The target is a proteinase inhibitor I42 chagasin domain-containing protein from unclassified Spirochaetota, or possibly one domain of it: MEKTDAIQLKGMTNVTAAIGDEFVYSGVVHGSVGFTMSYQFDGDPAIEMTGETLEYFHPEKMKAGMKGADEATLTWKFKAVAAGKVTVHFIKEYRFKEESRETIKIIVK

The starting binder is a nanobody, numbered sequentially along its chain: DVQLVESGGGLVQAGGSLRVSCAASGRTYSIAYTGWFRQAPGKEREFVAAITLILGSTYYADSVKGRFTISRDSAKNTVYLQMNSLKPEDTAVYYCAASDRYSLFGYRNERFYDYWGQGTQVTVSS

The predicted pose of the binder on its target:
Amino acid sequence: MEKTDAIQLKGMTNVTAAIGDEFVYSGVVHGSVGFTMSYQFDGDPAIEMTGETLEYFHPEKMKAGMKGADEATLTWKFKAVAAGKVTVHFIKEYRFKEESRETIKIIVK
Amino acid sequence: DVQLVESGGGLVQAGGSLRVSCAASGRTYSIAYTGWFRQAPGKEREFVAAITLILGSTYYADSVKGRFTISRDSAKNTVYLQMNSLKPEDTAVYYCAASDRYSLFGYRNERFYDYWGQGTQVTVSS
Repeated sequence: MEKTDAIQLKGMTNVTAAIGDEFVYSGVVHGSVGFTMSYQFDGDPAIEMTGETLEYFHPEKMKAGMKGADEATLTWKFKAVAAGKVTVHFIKEYRFKEESRETIKIIVK
Repeated sequence: DVQLVESGGGLVQAGGSLRVSCAASGRTYSIAYTGWFRQAPGKEREFVAAITLILGSTYYADSVKGRFTISRDSAKNTVYLQMNSLKPEDTAVYYCAASDRYSLFGYRNERFYDYWGQGTQVTVSS
């Protein structure tokens, strides 16, 4: 198998990558309570999101429709699609107001 | 740094169709969502539809599902709202809005959107 593992972005500040490289970022969200996550690109159009998944901590409670049971891990996948320099900000919010961010500079060659 | 201009509003008979357009200019690469909101006289502005510009996912308010279709033309940086089977209750100023932040949860909330057009009037007569 010639595929490389996706680059885990959490905790990084600077990443050098090649076109075709894949990246992942995960964070915990709890939408019914107002804890959400967003991302923002700034710079060159070098990366694109390719996937988004939610993994609920309590999927049985979600199936039952229990209020507040929607705490989950949100995972985003990205791919390097062109050479360039892009900064990505991962922003943790409470009720759509920023609480913190993680900023990662990516150079795609 | 992002400018949005709506067009295509007008007067239409109930049961008719109308397409409104939202042309974006400026720093358009970073736009993650484009949404449509509407405000009728004496009412709060409400969510109508949104489209993600990366994955192309679409979202609709329940009141317009099956009647309205949001779509995009990436070459023209333009998002469209096709409105079919129009009702007098659809009469409103329709606003285009955009966010340069992507969030799975924020597309219905006008606070999520940082850029707004001037609005275009849609009037549906009975």

All structures and binding outcomes here are computed predictions, not measurements.

Assume Y29→L + I54→V are introduced into the binder. Is binding predicted to drop? No, it is predicted to stay about level. In CDR1, Y29 lies against target F41, D44 and P45 and hydrogen-bonds to the backbone of I47, while leucine makes no lasting contact. In CDR2, valine still meets target M49. Binder D100 also loses its hydrogen bond to target Q40. These contacts appear dispensable here, and the starting design remains the best so far.

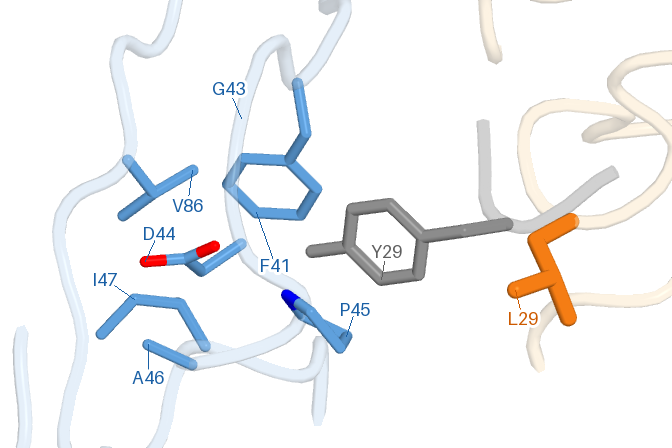
Y29→L near target F41, D44, P45 and I47, with the old side chain gray, the new one orange and target residues blue. Each close-up shows one of several predicted models, with close polar atoms joined by dashes; the text counts only contacts that most of the models share.

Does R101→Q + Y102→W + L104→T strengthen or weaken the modelled complex? It weakens it greatly, leaving no reliable pose. All three sit in CDR3. R101 normally forms a salt bridge with target E93, and binder L104 touches target E52 and L54. Y102 pairs backbones with target Y39, nestles among Y39, M49, E52 and W76, and hydrogen-bonds to E52. This stretch probably anchors the binder, though no one mutation can be blamed.

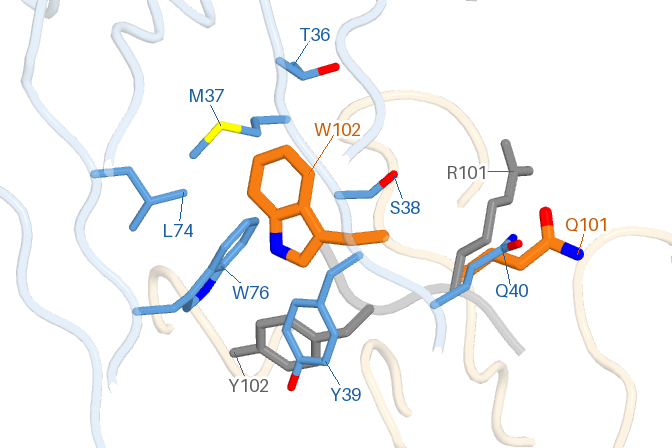
Y102→W and R101→Q near target S38, Y39, Q40 and W76.

True or false: I54→L + L55→F makes a weaker predicted binder. True, much weaker. Both CDR2 positions keep touching target M49, and phenylalanine also reaches T50. Binder R111 now lies near the similarly charged target K97, which may cost something, but the contacts hardly explain so large a loss.

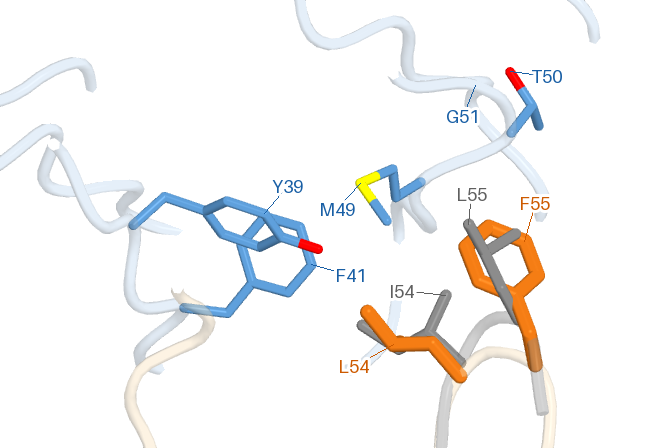
L55→F and I54→L beside target M49 and T50.

If R27→K + R101→I + G106→R were adopted, would it be worth keeping? Not especially; predicted binding barely changes. Position 27 has no stable contact either way. I101 rests on target Q40 and gives up the salt bridge to E93, but R106 forms its own and leans on target F96. The positive charge may simply be doing its job from a new position.

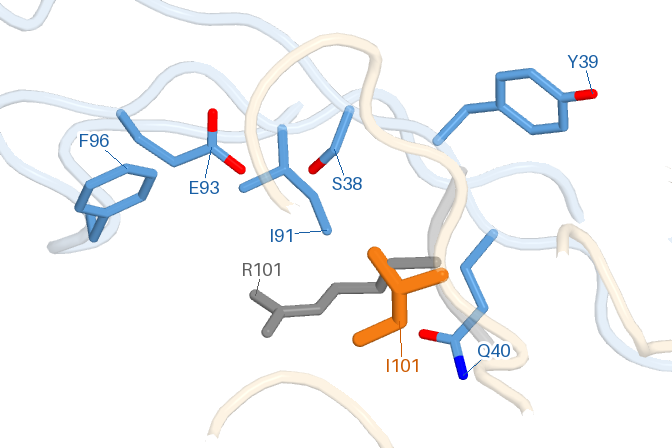
R101→I near target S38, Q40 and E93.

After I54→E + L104→D + G106→K, does the binder hold the target more or less tightly? Less tightly, the prediction suggests. K106 bridges to target E93, hydrogen-bonds to T36 and touches F96. However, two hydrophobic residues become acids facing acids: binder E54 near target E48, and binder D104 near target E52. Repulsion and lost packing plausibly outweigh the gain.

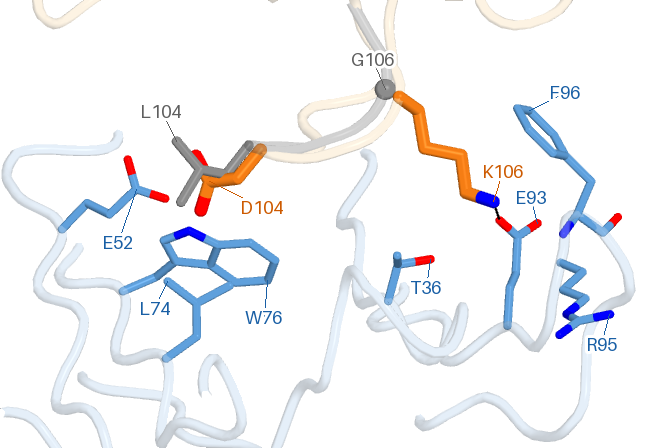
L104→D and G106→K near target T36, E52, E93 and F96.

Should I54→S + Y102→F be considered a gain-of-binding mutant? No, it is predicted to lose binding. Phenylalanine keeps the backbone pairing with target Y39, but it has no hydroxyl to bond with E52 and no longer touches M49. The small, polar serine only grazes target Y39 and M49. Either change could be responsible.

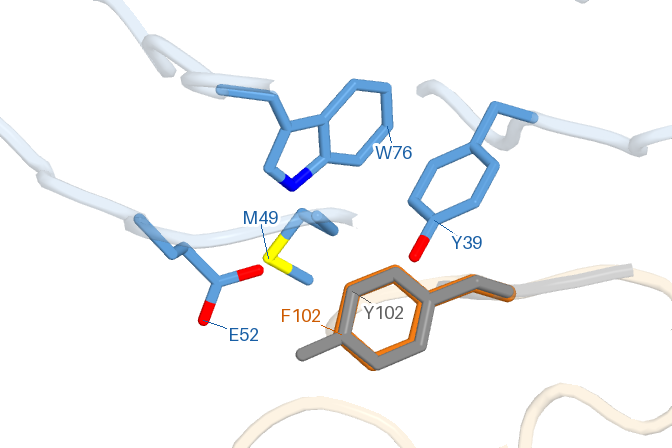
Y102→F among target Y39, M49, E52 and W76.

Suppose L104→I + F105→L is introduced. Is binding expected to fall? Yes, it is predicted to fall sharply. Isoleucine keeps target E52 and trades target L54 for L74. F105 spans target V29 and T36, whereas leucine reaches only T36. The lost ring surface may matter, although these modest changes do not fully account for the drop.

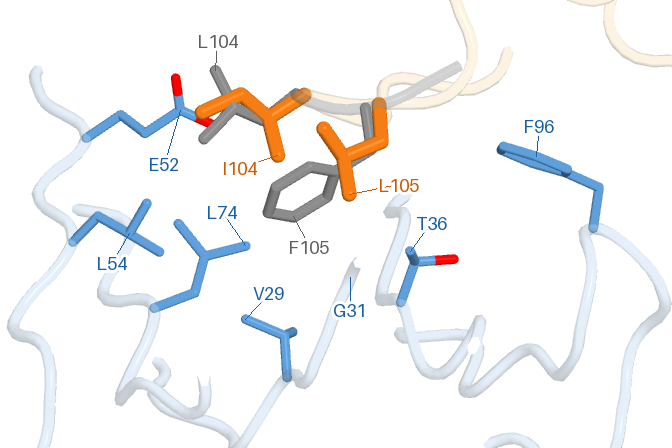
F105→L and L104→I near target V29, T36, E52, L54 and L74.

Does I54→L + L104→V strengthen or weaken the predicted complex? It weakens it. The binder's new leucine adds target Y39 to its M49 contact, while the shorter V104 keeps target E52 but loses target L54. Both mutants with I54→L have fared worse, though neither tests it alone.

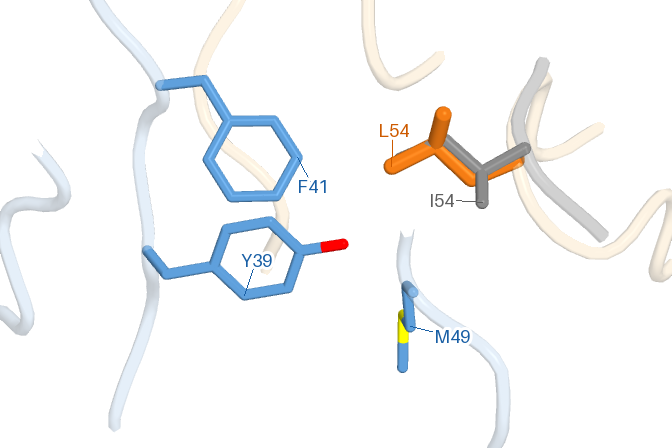
I54→L beside target Y39 and M49.

True or false: I54→P + G56→D + D100→T makes a weaker predicted binder. False, it makes a far stronger one and becomes the best design so far. Proline still touches target M49, D56 has no persistent contact, and T100 keeps the hydrogen bond to target Q40. Elsewhere, binder S30 bonds to the backbone of target F41, L104 reaches target L74, and F105 shifts from target V29 to G31. Proline may stiffen CDR2, and threonine removes a charge near an acidic surface, but the credit cannot be divided.

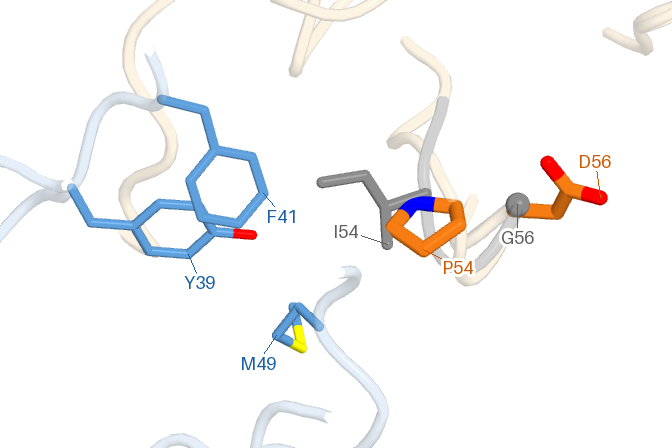
I54→P and G56→D near target Y39, F41 and M49.

Would P54→L + R101→Q + Y102→Q be worth adopting on top of that? No, predicted binding declines steeply, and the binder finds no dependable pose. Glutamine offers neither arginine's charge for target E93 nor tyrosine's ring for the site around target Y39 and W76. Losing both is a likely cause, though the proline goes too.

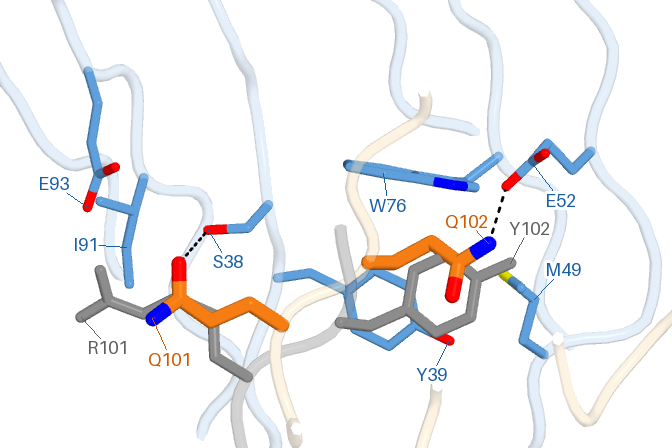
Y102→Q and R101→Q near target Y39, E52, W76 and E93.

After Y33→F + L104→I + F105→L, is the modelled grip tighter or looser? Apparently neither; it looks unchanged. Position 33 has no regular contact before or after. I104 loses target E52 but keeps L54 and L74, and L105 retains phenylalanine's contacts with target G31 and T36. The same CDR3 pair fared very badly in the starting design, so its effect seems to depend on the rest of the binder.

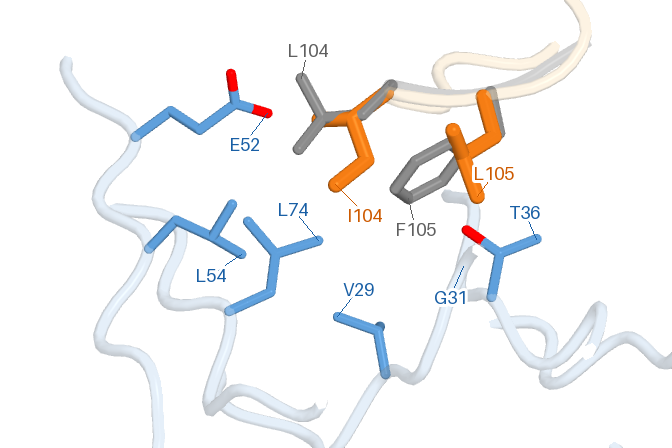
L104→I and F105→L near target G31, T36, L54 and L74.

Does R101→H + L104→E count as a gain-of-binding mutant? No, it loses predicted binding. Histidine hydrogen-bonds to target Q40 but forfeits the salt bridge to E93. E104 gives up leucine's packing on target E52, L54 and L74 and sets its negative charge near E52. Like the earlier aspartate, it suggests that an acid is ill-suited here.

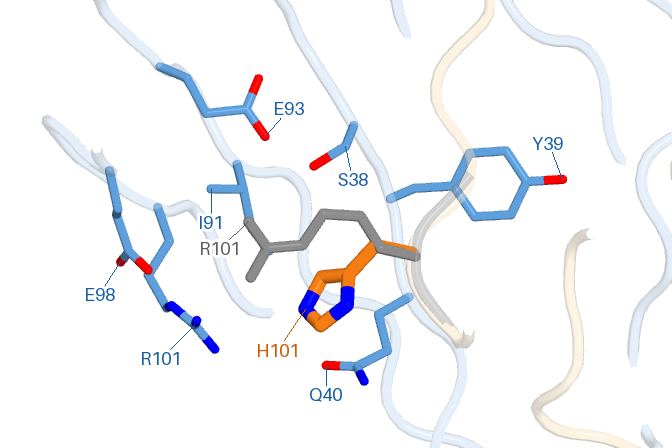
R101→H near target S38, Q40 and E93.

Assume A32→E + L104→I are introduced. Is binding predicted to drop? No, it is predicted to hold roughly steady. Where A32 in CDR1 has no lasting contact, glutamate lies against target Y39 and hydrogen-bonds to it. I104 keeps leucine's partners. Meanwhile binder Y29 lets go of target F41, D44 and I47, so gains and losses may cancel.

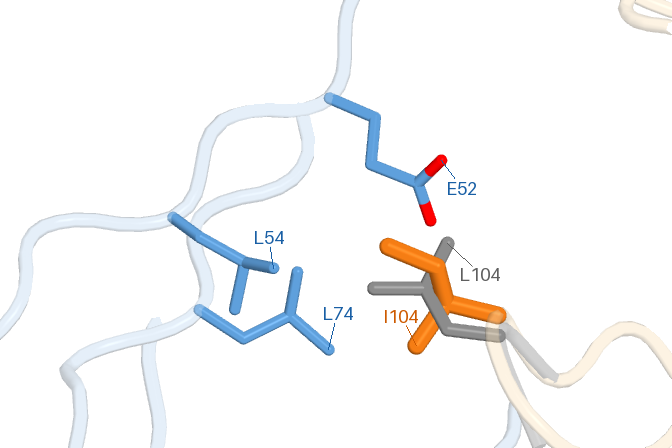
L104→I beside target E52, L54 and L74.

Does A32→E + Y107→L strengthen or weaken the computed complex? It strengthens it, and this mutant becomes the best design so far. E32 again engages target Y39 while Y29 loses the same contacts. Position 107 has no steady partner as either residue, yet binder F105 regains target V29 and binder F112 meets target F96. Since A32→E brought no gain with L104→I, Y107→L may help indirectly by changing how CDR3 sits.

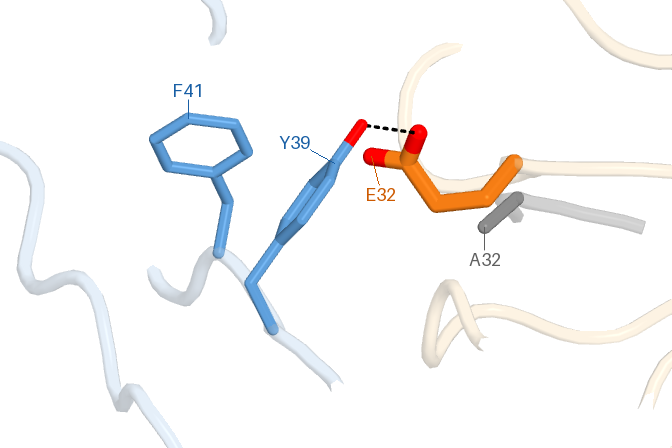
A32→E near target Y39 and F41.

True or false: R101→N + Y102→F + F105→V weakens predicted binding. True, severely, and no trustworthy pose emerges. The mutations remove the charge facing target E93, the hydroxyl bonded to target E52 and the ring covering target V29, G31 and T36. Every mutant that changes both R101 and Y102 has ended this way.

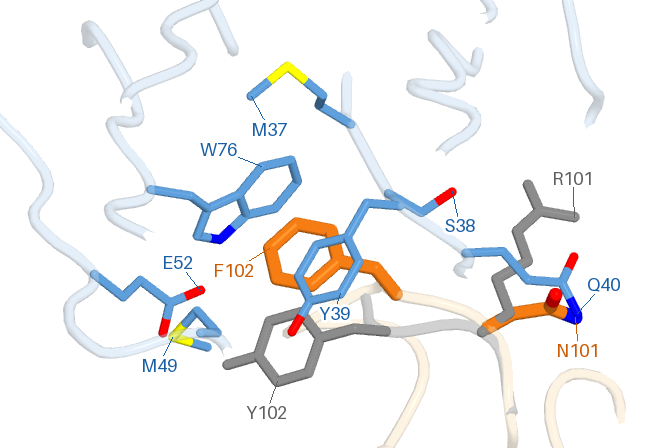
Y102→F and R101→N, laid onto the earlier design's pose, near target S38, Y39, E52 and W76.

If L104→I + G106→L were adopted, would it be worth keeping? Yes, predicted binding improves, making this the best design so far. Position 104 touches target E52 as before. Glycine only brushes target F96, whereas L106 supplies a hydrophobic side chain to lie against the ring. Binder P54, L55 and S103 also gain contact with target M49, G51 and S38, respectively. L106 is the likelier contributor, though it is not tested alone.

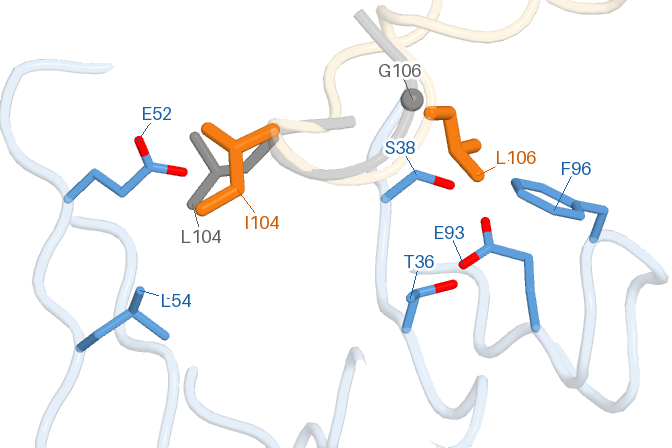
L104→I and G106→L near target E52 and F96.

After R111→K + F112→Y, does the binder hold on more or less tightly? Neither, it seems; predicted binding is about the same. Near the end of CDR3, R111 only skims target F96, while lysine hydrogen-bonds to its backbone. Y112 keeps phenylalanine's contact with F96 and adds hydrogen bonds to that backbone and to target E93. Such bonds may merely replace bonds to water, and the mutations are not kept.

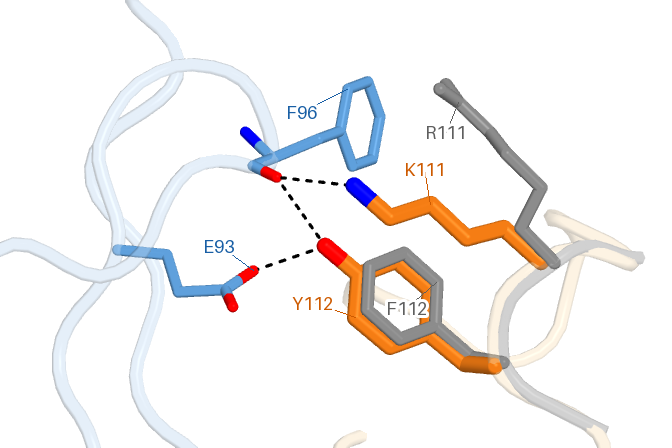
F112→Y and R111→K beside target E93 and F96.

The best design overall carries A32→E + I54→P + G56→D + D100→T + L104→I + G106→L + Y107→L and is predicted to bind far better than the start: DVQLVESGGGLVQAGGSLRVSCAASGRTYSIEYTGWFRQAPGKEREFVAAITLPLDSTYYADSVKGRFTISRDSAKNTVYLQMNSLKPEDTAVYYCAASTRYSIFLLRNERFYDYWGQGTQVTVSS

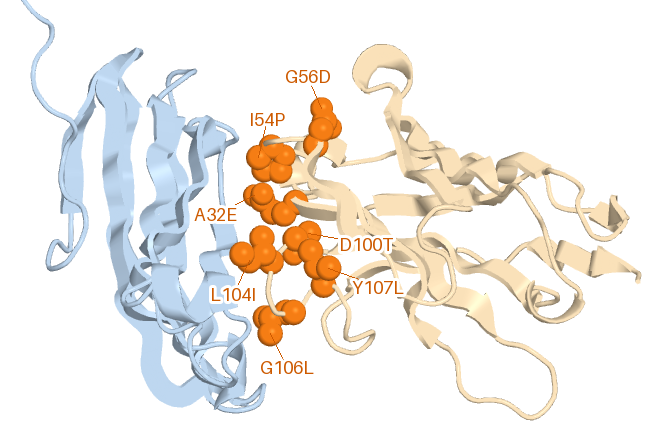
The whole final complex, with the target pale blue, the binder pale orange and side chains that differ from the start as orange spheres.

The predictions favor a binder whose CDR3 carries the interface. They favor tyrosine at 102, pairing backbones with target Y39 and offering a hydroxyl to E52, and a positive charge within reach of target E93, here from R101. Leucine or isoleucine suits 104, while phenylalanine at 105 covers target V29, G31 and T36, with leucine tolerated only in some settings. Hydrophobic residues at 106 and 112 suit target F96.

Around that core, the favored design has P54 and L55 against target M49, T100 bonded to target Q40 and E32 bonded to target Y39, though none is tested singly. The predictions argue against acids at binder 54 or 104, against leucine at 54 and, most of all, against replacing R101 and Y102 together.